Q: What is the target, and where does the binder sit?

A: It is a zinc finger CGNR domain-containing protein from Phyllobacterium, possibly just one domain of it. A helical minibinder of 93 residues lies across a site of loops and helices. All structures and outcomes here are computed predictions, and none comes from an experiment.

Q: The target sequence is: MPFIFLGNALWLDFVNTQIIDGEFIDLIGKDGAFLQWAKTADLQDDAADAATFNAALTEAQAFRAQLRAAADGLAAGTALNPAFITDINRRMAEHPVATVLETSGNGWVTSAKPVTSGPQSVLAEIASDFARFVTDEATNVRHCSNERCCIVFYDTSKNHTRRWCSMETCGNRAKAAGRRARIAR

The starting binder is: MSELEKEVKEAREFILNGLKFYLKWLEENIDDEEIVEDIANDFKIYVNWAKRILKVLAEKVKNDPKAKKIFEEALKEILELKEKILKILEEKL

The two are predicted to dock like this:
């Protein structure tokens, strides 16, 4: 099953590596899968060491659970856990990014690049994306309206009208299920 | 058929079925501007997801001529359908 990038924010895409498809499925839980997710998210190159990422898996899973709890709180309009904010700040301070000057077409841009590589740097980039997100757009986090789906996403629709993680997946399934229930009655 | 060839074919089916859903959703609601805006937003997110899948597969097939051919044919089909949907969206928005 492919990784899911329907969160519309890096930190939410990381939360969505744990899904429900009849049962809980951890898309990063198998050997090498966390590194492969990081590569797919453009957070690691091909030179990265899978064994190092496997060794960090339990920590990554714990951080993901904290981010999911934060997503649930943001969607409900509740305050963030201060201990979690301390952890976010610790991760960013221990694995900082540097401003680099890069070419962009015929001109130049600055970008933020991690100083180090590896799983802790990946988790720090995720923490940084969360921190930027909560200062700017915290009120638009939503759960998929399909009760059997745990996907969370950042709703950037013009009228805040996005109800499903994808209409193709969960929206269509919800409509089909309602039709079958009515027909069966 | 190899595991990589099977992976490419499965990704092709998944992405094309998704794009066909967006085309149908768009055609059924073409006269409702609010729904067309929702479709455009959802489609953008879906396309970004499909691009990540395809980028990973492009690297995996580099040194497998048989899987690479299957991938290139799939990519052509995917891009044709994506551009058809984009044209409709550009004309309505």
């Amino acid at each position: 099953m492919p990784f899911i990038f329907l969160g519309n924010a890096l930190w939410l895409d990381f939360v969505n590596t744990q899904i429900i498809d009849g049962e809980f499925i951890d898309l990063i839980g198998k050997d090498g899968a966390f590194l492969q997710w990081a590569k797919t998210a453009d957070l690691q190159d091909d030179a990265a060491d899978a064994a190092t990422f496997n060794a960090a898996l339990t920590e990554a899973q714990a951080f993901r659970a904290q981010l999911r709890a934060a997503a649930d709180g943001l969607a409900a309009g509740t305050a963030l856990n201060p201990a979690f904010i301390t952890d976010i700040n610790r991760r960013m301070a221990e694995h900082p990014v540097a401003t680099v000057l890069e070419t962009s077409g015929n001109g130049w841009v600055t970008s933020a690049k991690p100083v180090t590589s590896g799983p802790q740097s990946v988790l720090a980039e995720i923490a940084s994306d969360f921190a930027r997100f909560v200062t700017d757009e915290a009120t638009n986090v939503r759960h998929c309206s399909n009760e059997r789906c745990c996907i969370v996403f950042y709703d950037t629709s013009k009228n805040h009208t996005r109800r499903w993680c994808s209409m193709e997946t969960c929206g269509n399934r919800a409509k089909a299920a309602g039709r079958r229930a009515r027909i069966a009655r | 058929m190899s595991e990589l060839e099977k992976e490419v074919k499965e990704a092709r089916e998944f992405i094309l079925n998704g794009l066909k859903f967006y085309l149908k959703w768009l055609e059924e609601n073409i006269d409702d501007e609010e729904i067309v805006e929702d479709i455009a937003n959802d489609f953008k997110i879906y396309v970004n997801w499909a691009k990540r899948i395809l980028k990973v597969l492009a690297e995996k097939v580099k040194n497998d001529p048989k899987a690479k051919k299957i991938f290139e044919e799939a990519l052509k089909e995917i891009l044709e359908l994506k551009e058809k949907i984009l044209k409709i969206l550009e004309e309505k928005l």

How do they meet?

A: Mostly through the binder's second helix, where Ile45 and Trp49 lie against the target's N-terminal loop and Glu37, Arg52 and Lys55 form salt bridges. From the first helix, Phe21 and Trp25 rest on target Met167.

Q: What does K51Y do?

A: Predicted affinity increases, making this variant the running best, on which the next is built. In the second helix, Lys51 has no lasting contact and tyrosine only grazes target Asp42. New packing appears elsewhere, binder Asp42 on target Met167 and binder Ile45 on target Arg162, so the benefit may be indirect.

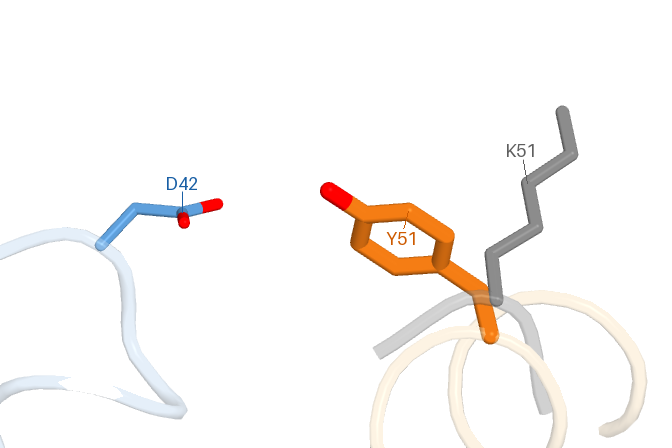
K51Y beside target Asp42, with the old side chain gray, the new one orange and the target's residues blue. Dashes in these pictures mark polar contacts in a single prediction; the text counts only contacts that most of the models share.

Q: And K60E?

A: This variant is less likely to bind, by the model, and is dropped. Lys60, in the binder's second helix, has no stable partner, and the glutamate cannot be placed reliably, so contacts do not explain the loss.

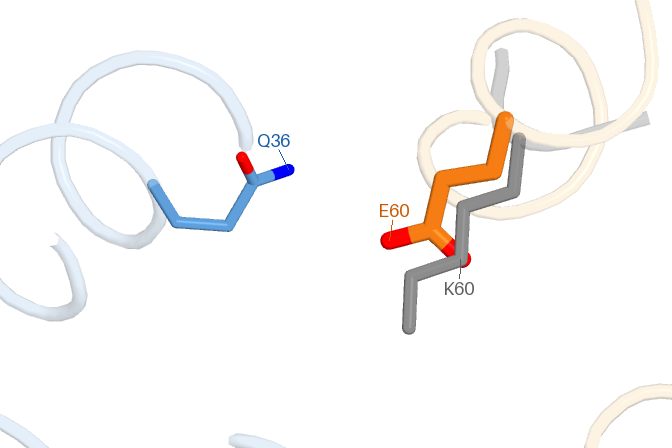
K60E, shown with target Gln36.

Q: What happens with W49H?

A: Predicted affinity increases greatly, and the mutation is kept. Both rings lie against target Ile4, Phe5 and Leu6, but tryptophan hydrogen-bonds to the backbone of Phe3 and histidine to that of Phe5. The smaller ring may fit this loop better. A like-charge approach between binder Glu59 and target Asp46 also disappears.

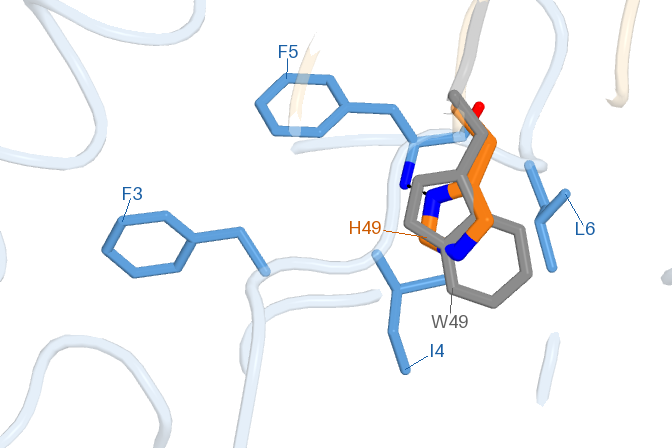
W49H against target Phe3, Ile4, Phe5 and Leu6.

Q: What about G18A+Y46F?

A: The pair is more likely to bind, by the model, and joins the running best. Gly18 in the first helix brushes target Glu168, and Tyr46 in the second brushes Ser166 and Glu168; neither replacement holds a steady contact. Alanine may stabilize its helix, but neither mutation can be credited alone.

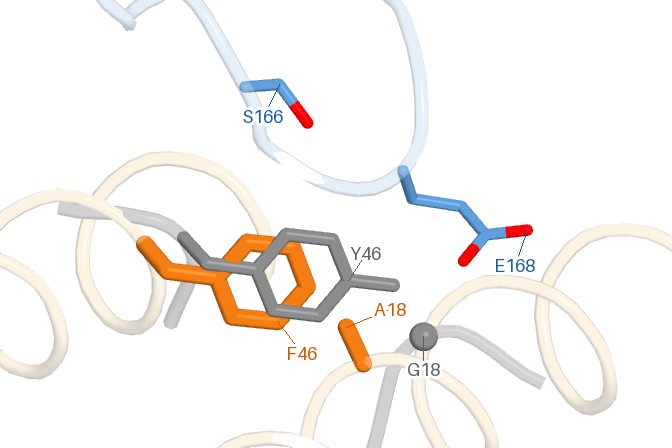
G18A+Y46F with target Ser166 and Glu168.

Q: Does I70L change anything?

A: Predicted affinity is about the same, so Ile70 stays. Neither side chain engages the target from this position in the binder's third helix.

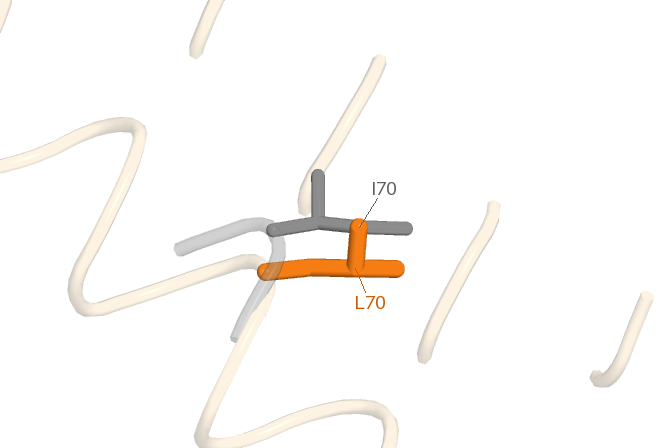
I70L, with no target residue near enough to draw.

Q: How does E37D fare?

A: It is about as likely to bind, by the model, and is not adopted. Binder Glu37 leans on target Lys158 and forms a salt bridge, while the shorter aspartate scarcely reaches it. That bridge seems to contribute little.

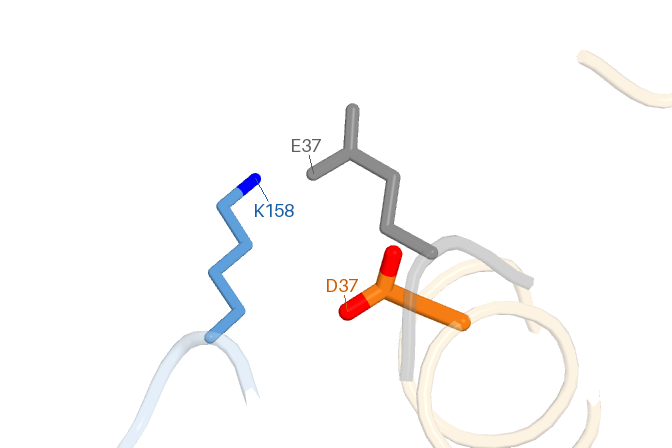
E37D beside target Lys158.

Q: And H49Y?

A: Predicted affinity decreases sharply, so histidine stays. Tyrosine still covers target Ile4, Phe5 and Leu6 but loses the hydrogen bond to the Phe5 backbone, suggesting that packing cannot replace it.

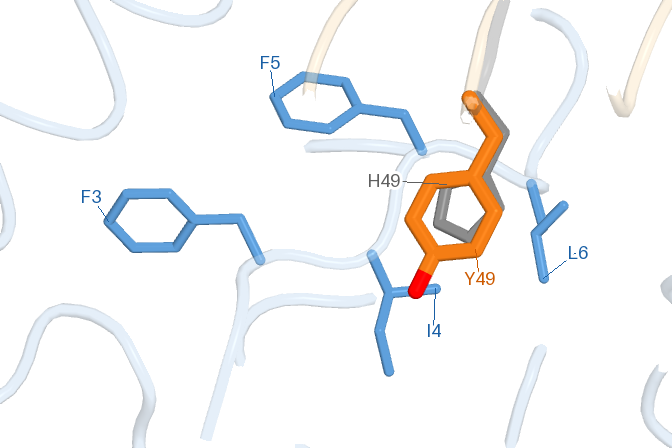
H49Y with target Phe3 through Leu6.

Q: What comes of N41D+K44R?

A: Predicted affinity increases, and both second-helix mutations are carried forward. Asp41 keeps asparagine's hydrogen bond to target Thr156, packs against that residue and bonds to the Ser157 backbone. Where Lys44 has no steady partner, Arg44 hydrogen-bonds to target Asn8 and Thr156. Both plausibly suit these polar loops, though their separate shares are unknown.

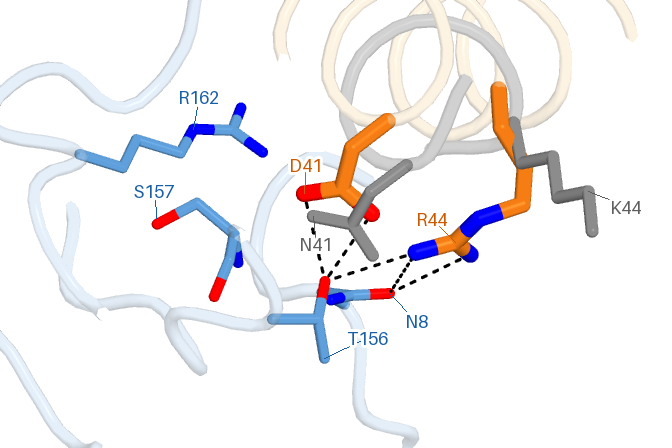
N41D+K44R among target Asn8, Thr156, Ser157 and Arg162.

Q: What about A18G+H49R?

A: By the model, it is less likely to bind, and is set aside. Binder Ala18 now rests on target Glu168, which glycine only skims. Arg49 keeps target Leu6 but loses Ile4, Phe5 and the backbone bond. Either mutation could be responsible, and gains elsewhere, including a salt bridge from binder Asp42 to target Arg162, do not compensate.

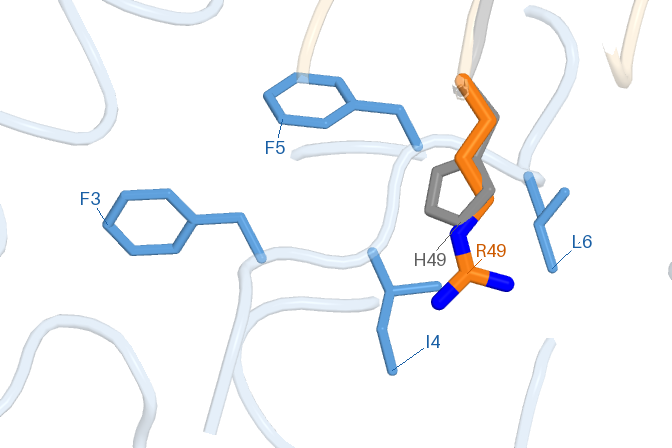
H49R with target Phe3 through Leu6.

Q: And F21Q+H49Y?

A: Predicted affinity decreases, and neither is kept. Binder Phe21 lies against target Met167 and Glu168, whereas glutamine just brushes Glu168 and Asn172. Tyr49 again packs without the backbone bond. The drop is smaller than for H49Y alone, but the running best has changed since, so glutamine's effect is unclear.

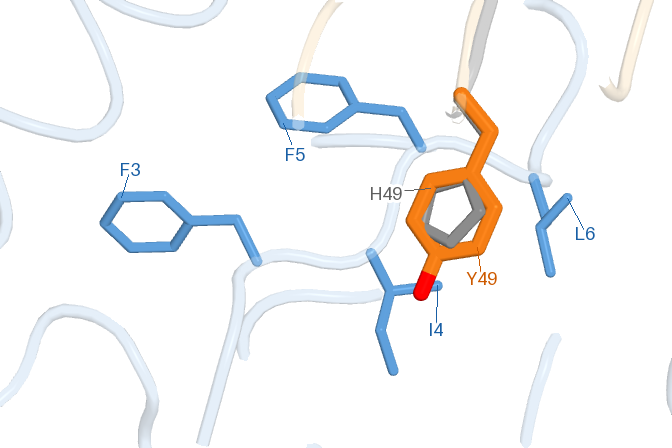
H49Y beside target Phe3, Ile4, Phe5 and Leu6.

Q: How does H49M do?

A: It is far less likely to bind, by the model, and is discarded. Methionine preserves the packing on target Ile4, Phe5 and Leu6, but this flexible, nonpolar side chain does not reproduce histidine's hydrogen bond.

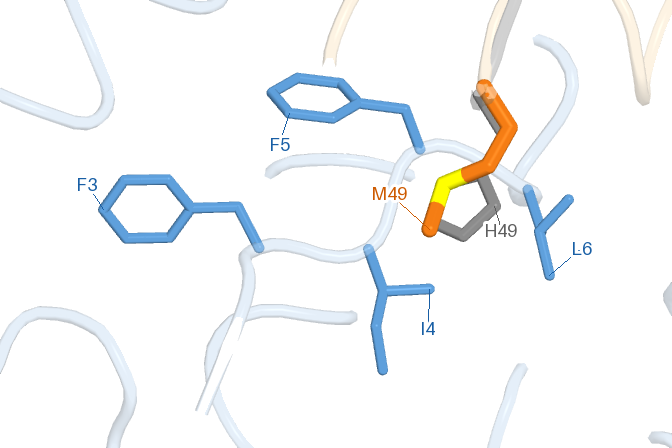
H49M against target Phe3 through Leu6.

Q: What does I45R do?

A: Predicted affinity decreases steeply, so Ile45 remains. Isoleucine nestles against target Leu6, Asn8 and Arg162. Arginine bonds to the target backbone at Leu6 and Cys165 but brings its positive charge near Arg162. Binder His49 also loses its packing on Phe5, and binder Asp41 its bond to Ser157. Repulsion and crowding probably outweigh the new contacts.

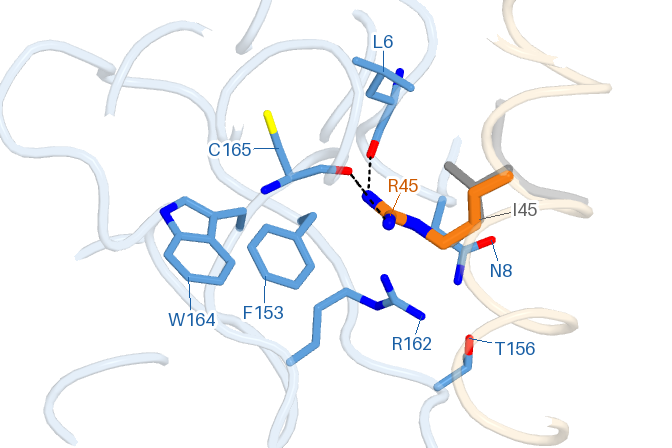
I45R amid target residues including Leu6, Asn8, Arg162 and Cys165.

Q: And D42L on the binder?

A: The model makes it much less likely to bind, and it is dropped. The second-helix aspartate lightly touches target Arg162, Ser166 and Met167, while leucine packs against Arg162. A negative charge near that arginine may matter more than such light contact suggests.

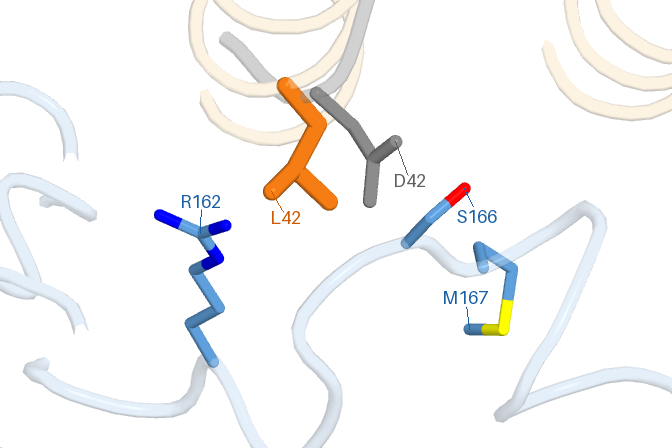
Binder D42L with target Arg162, Ser166 and Met167.

Q: What about H49F+K55R?

A: Predicted affinity decreases greatly, and the running best stands. Phe49 keeps the loop packing without the hydrogen bond. Arg55 retains lysine's salt bridge to target Asp42, but its backbone bond moves from target Lys39 to Thr40, and its packing on Thr40 goes. This variant alone cannot apportion the loss.

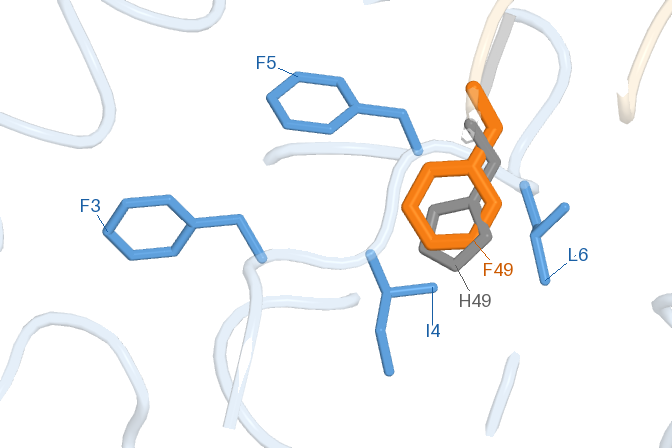
H49F with target Phe3 through Leu6.

Q: And A18K+R52F?

A: This pair is far less likely to bind, by the model, and is not kept. Binder Ala18 sits against target Glu168, while Arg52 packs with target Phe5 and Thr40, bonds to the Thr40 backbone and pairs with target Asp42. Phenylalanine cannot make those polar links, but neither new residue is placed with confidence, so the cause is uncertain.

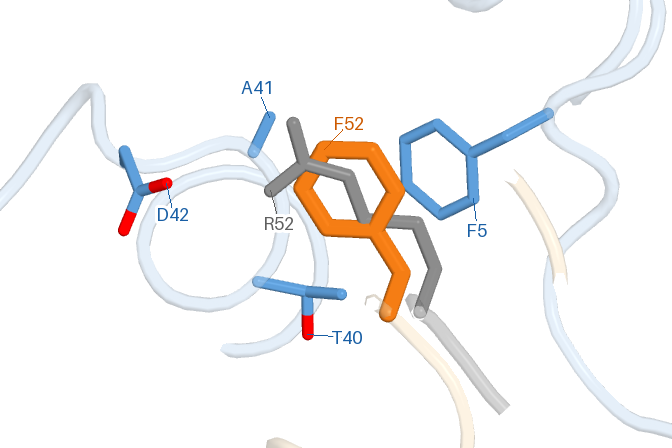
R52F with target Phe5, Thr40, Ala41 and Asp42.

Q: What does H49F do alone?

A: Predicted affinity decreases, so His49 stays. Phenylalanine covers the same loop residues and adds target Thr169, yet lacks the backbone bond. The larger drop with H49F+K55R suggests that K55R carries its own cost, at least alongside Phe49.

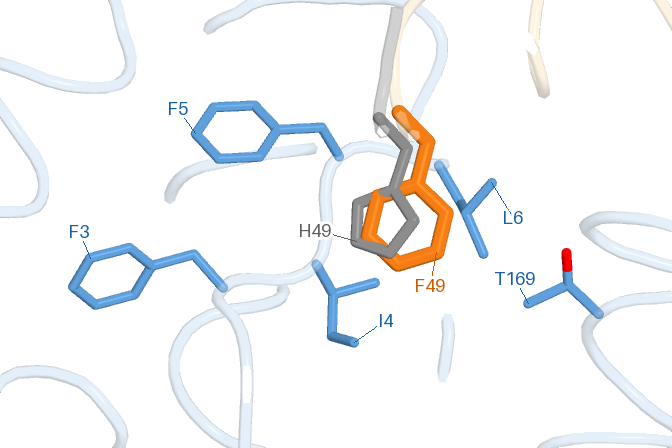
H49F with target Phe3 through Leu6 and Thr169.

Q: And D42I on the binder?

A: It is less likely to bind, by the model, and is left out. Isoleucine replaces aspartate's light contacts with packing on target Thr161 and Arg162. Binder Trp25 and Asp38 gain contacts, while Arg44 loses its bond to target Thr156. As with leucine, added packing seems a poor trade for the charge.

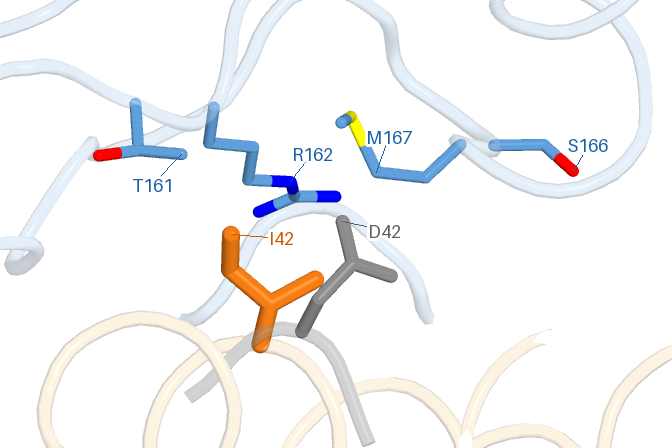
Binder D42I with target Thr161, Arg162, Ser166 and Met167.

Q: Which design comes out best overall?

A: The one carrying G18A+N41D+K44R+Y46F+W49H+K51Y. By the model, it is far more likely to bind than the start, and its interface is predicted with confidence.

Its sequence is: MSELEKEVKEAREFILNALKFYLKWLEENIDDEEIVEDIADDFRIFVNHAYRILKVLAEKVKNDPKAKKIFEEALKEILELKEKILKILEEKL

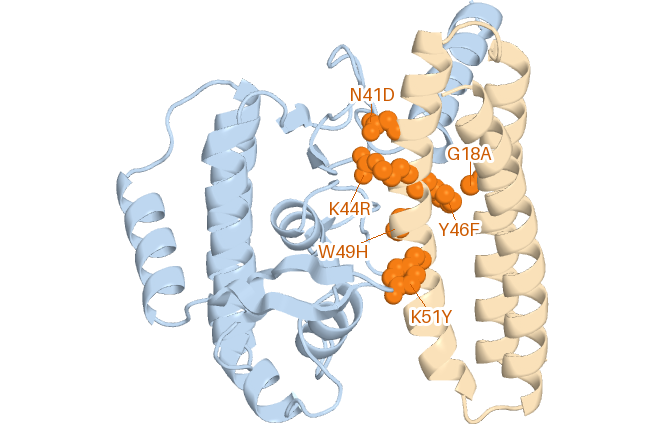
The whole final complex, target pale blue and binder pale orange, with side chains that differ from the start as orange spheres.

Q: So what does this target want from a binder?

A: The predictions favor a helix with histidine at 49, packing on the target's N-terminal loop while bonding to the Phe5 backbone, and a compact hydrophobic residue, isoleucine, at 45. They favor binder Asp41 and Arg44 together for hydrogen bonds around target Thr156, and aspartate at binder position 42 near target Arg162. Binder Arg52 and Lys55 supply positive charge to target Asp42, while the aromatic Phe21 and Trp25 cover target Met167, though none of these four is varied alone. Tyr51 and the Ala18 and Phe46 pair also help the binder, despite little direct contact.

The predictions argue against arginine at 45, leucine or isoleucine at 42, glutamate at 60, and side chains at 49 that pack on the loop without histidine's hydrogen bond.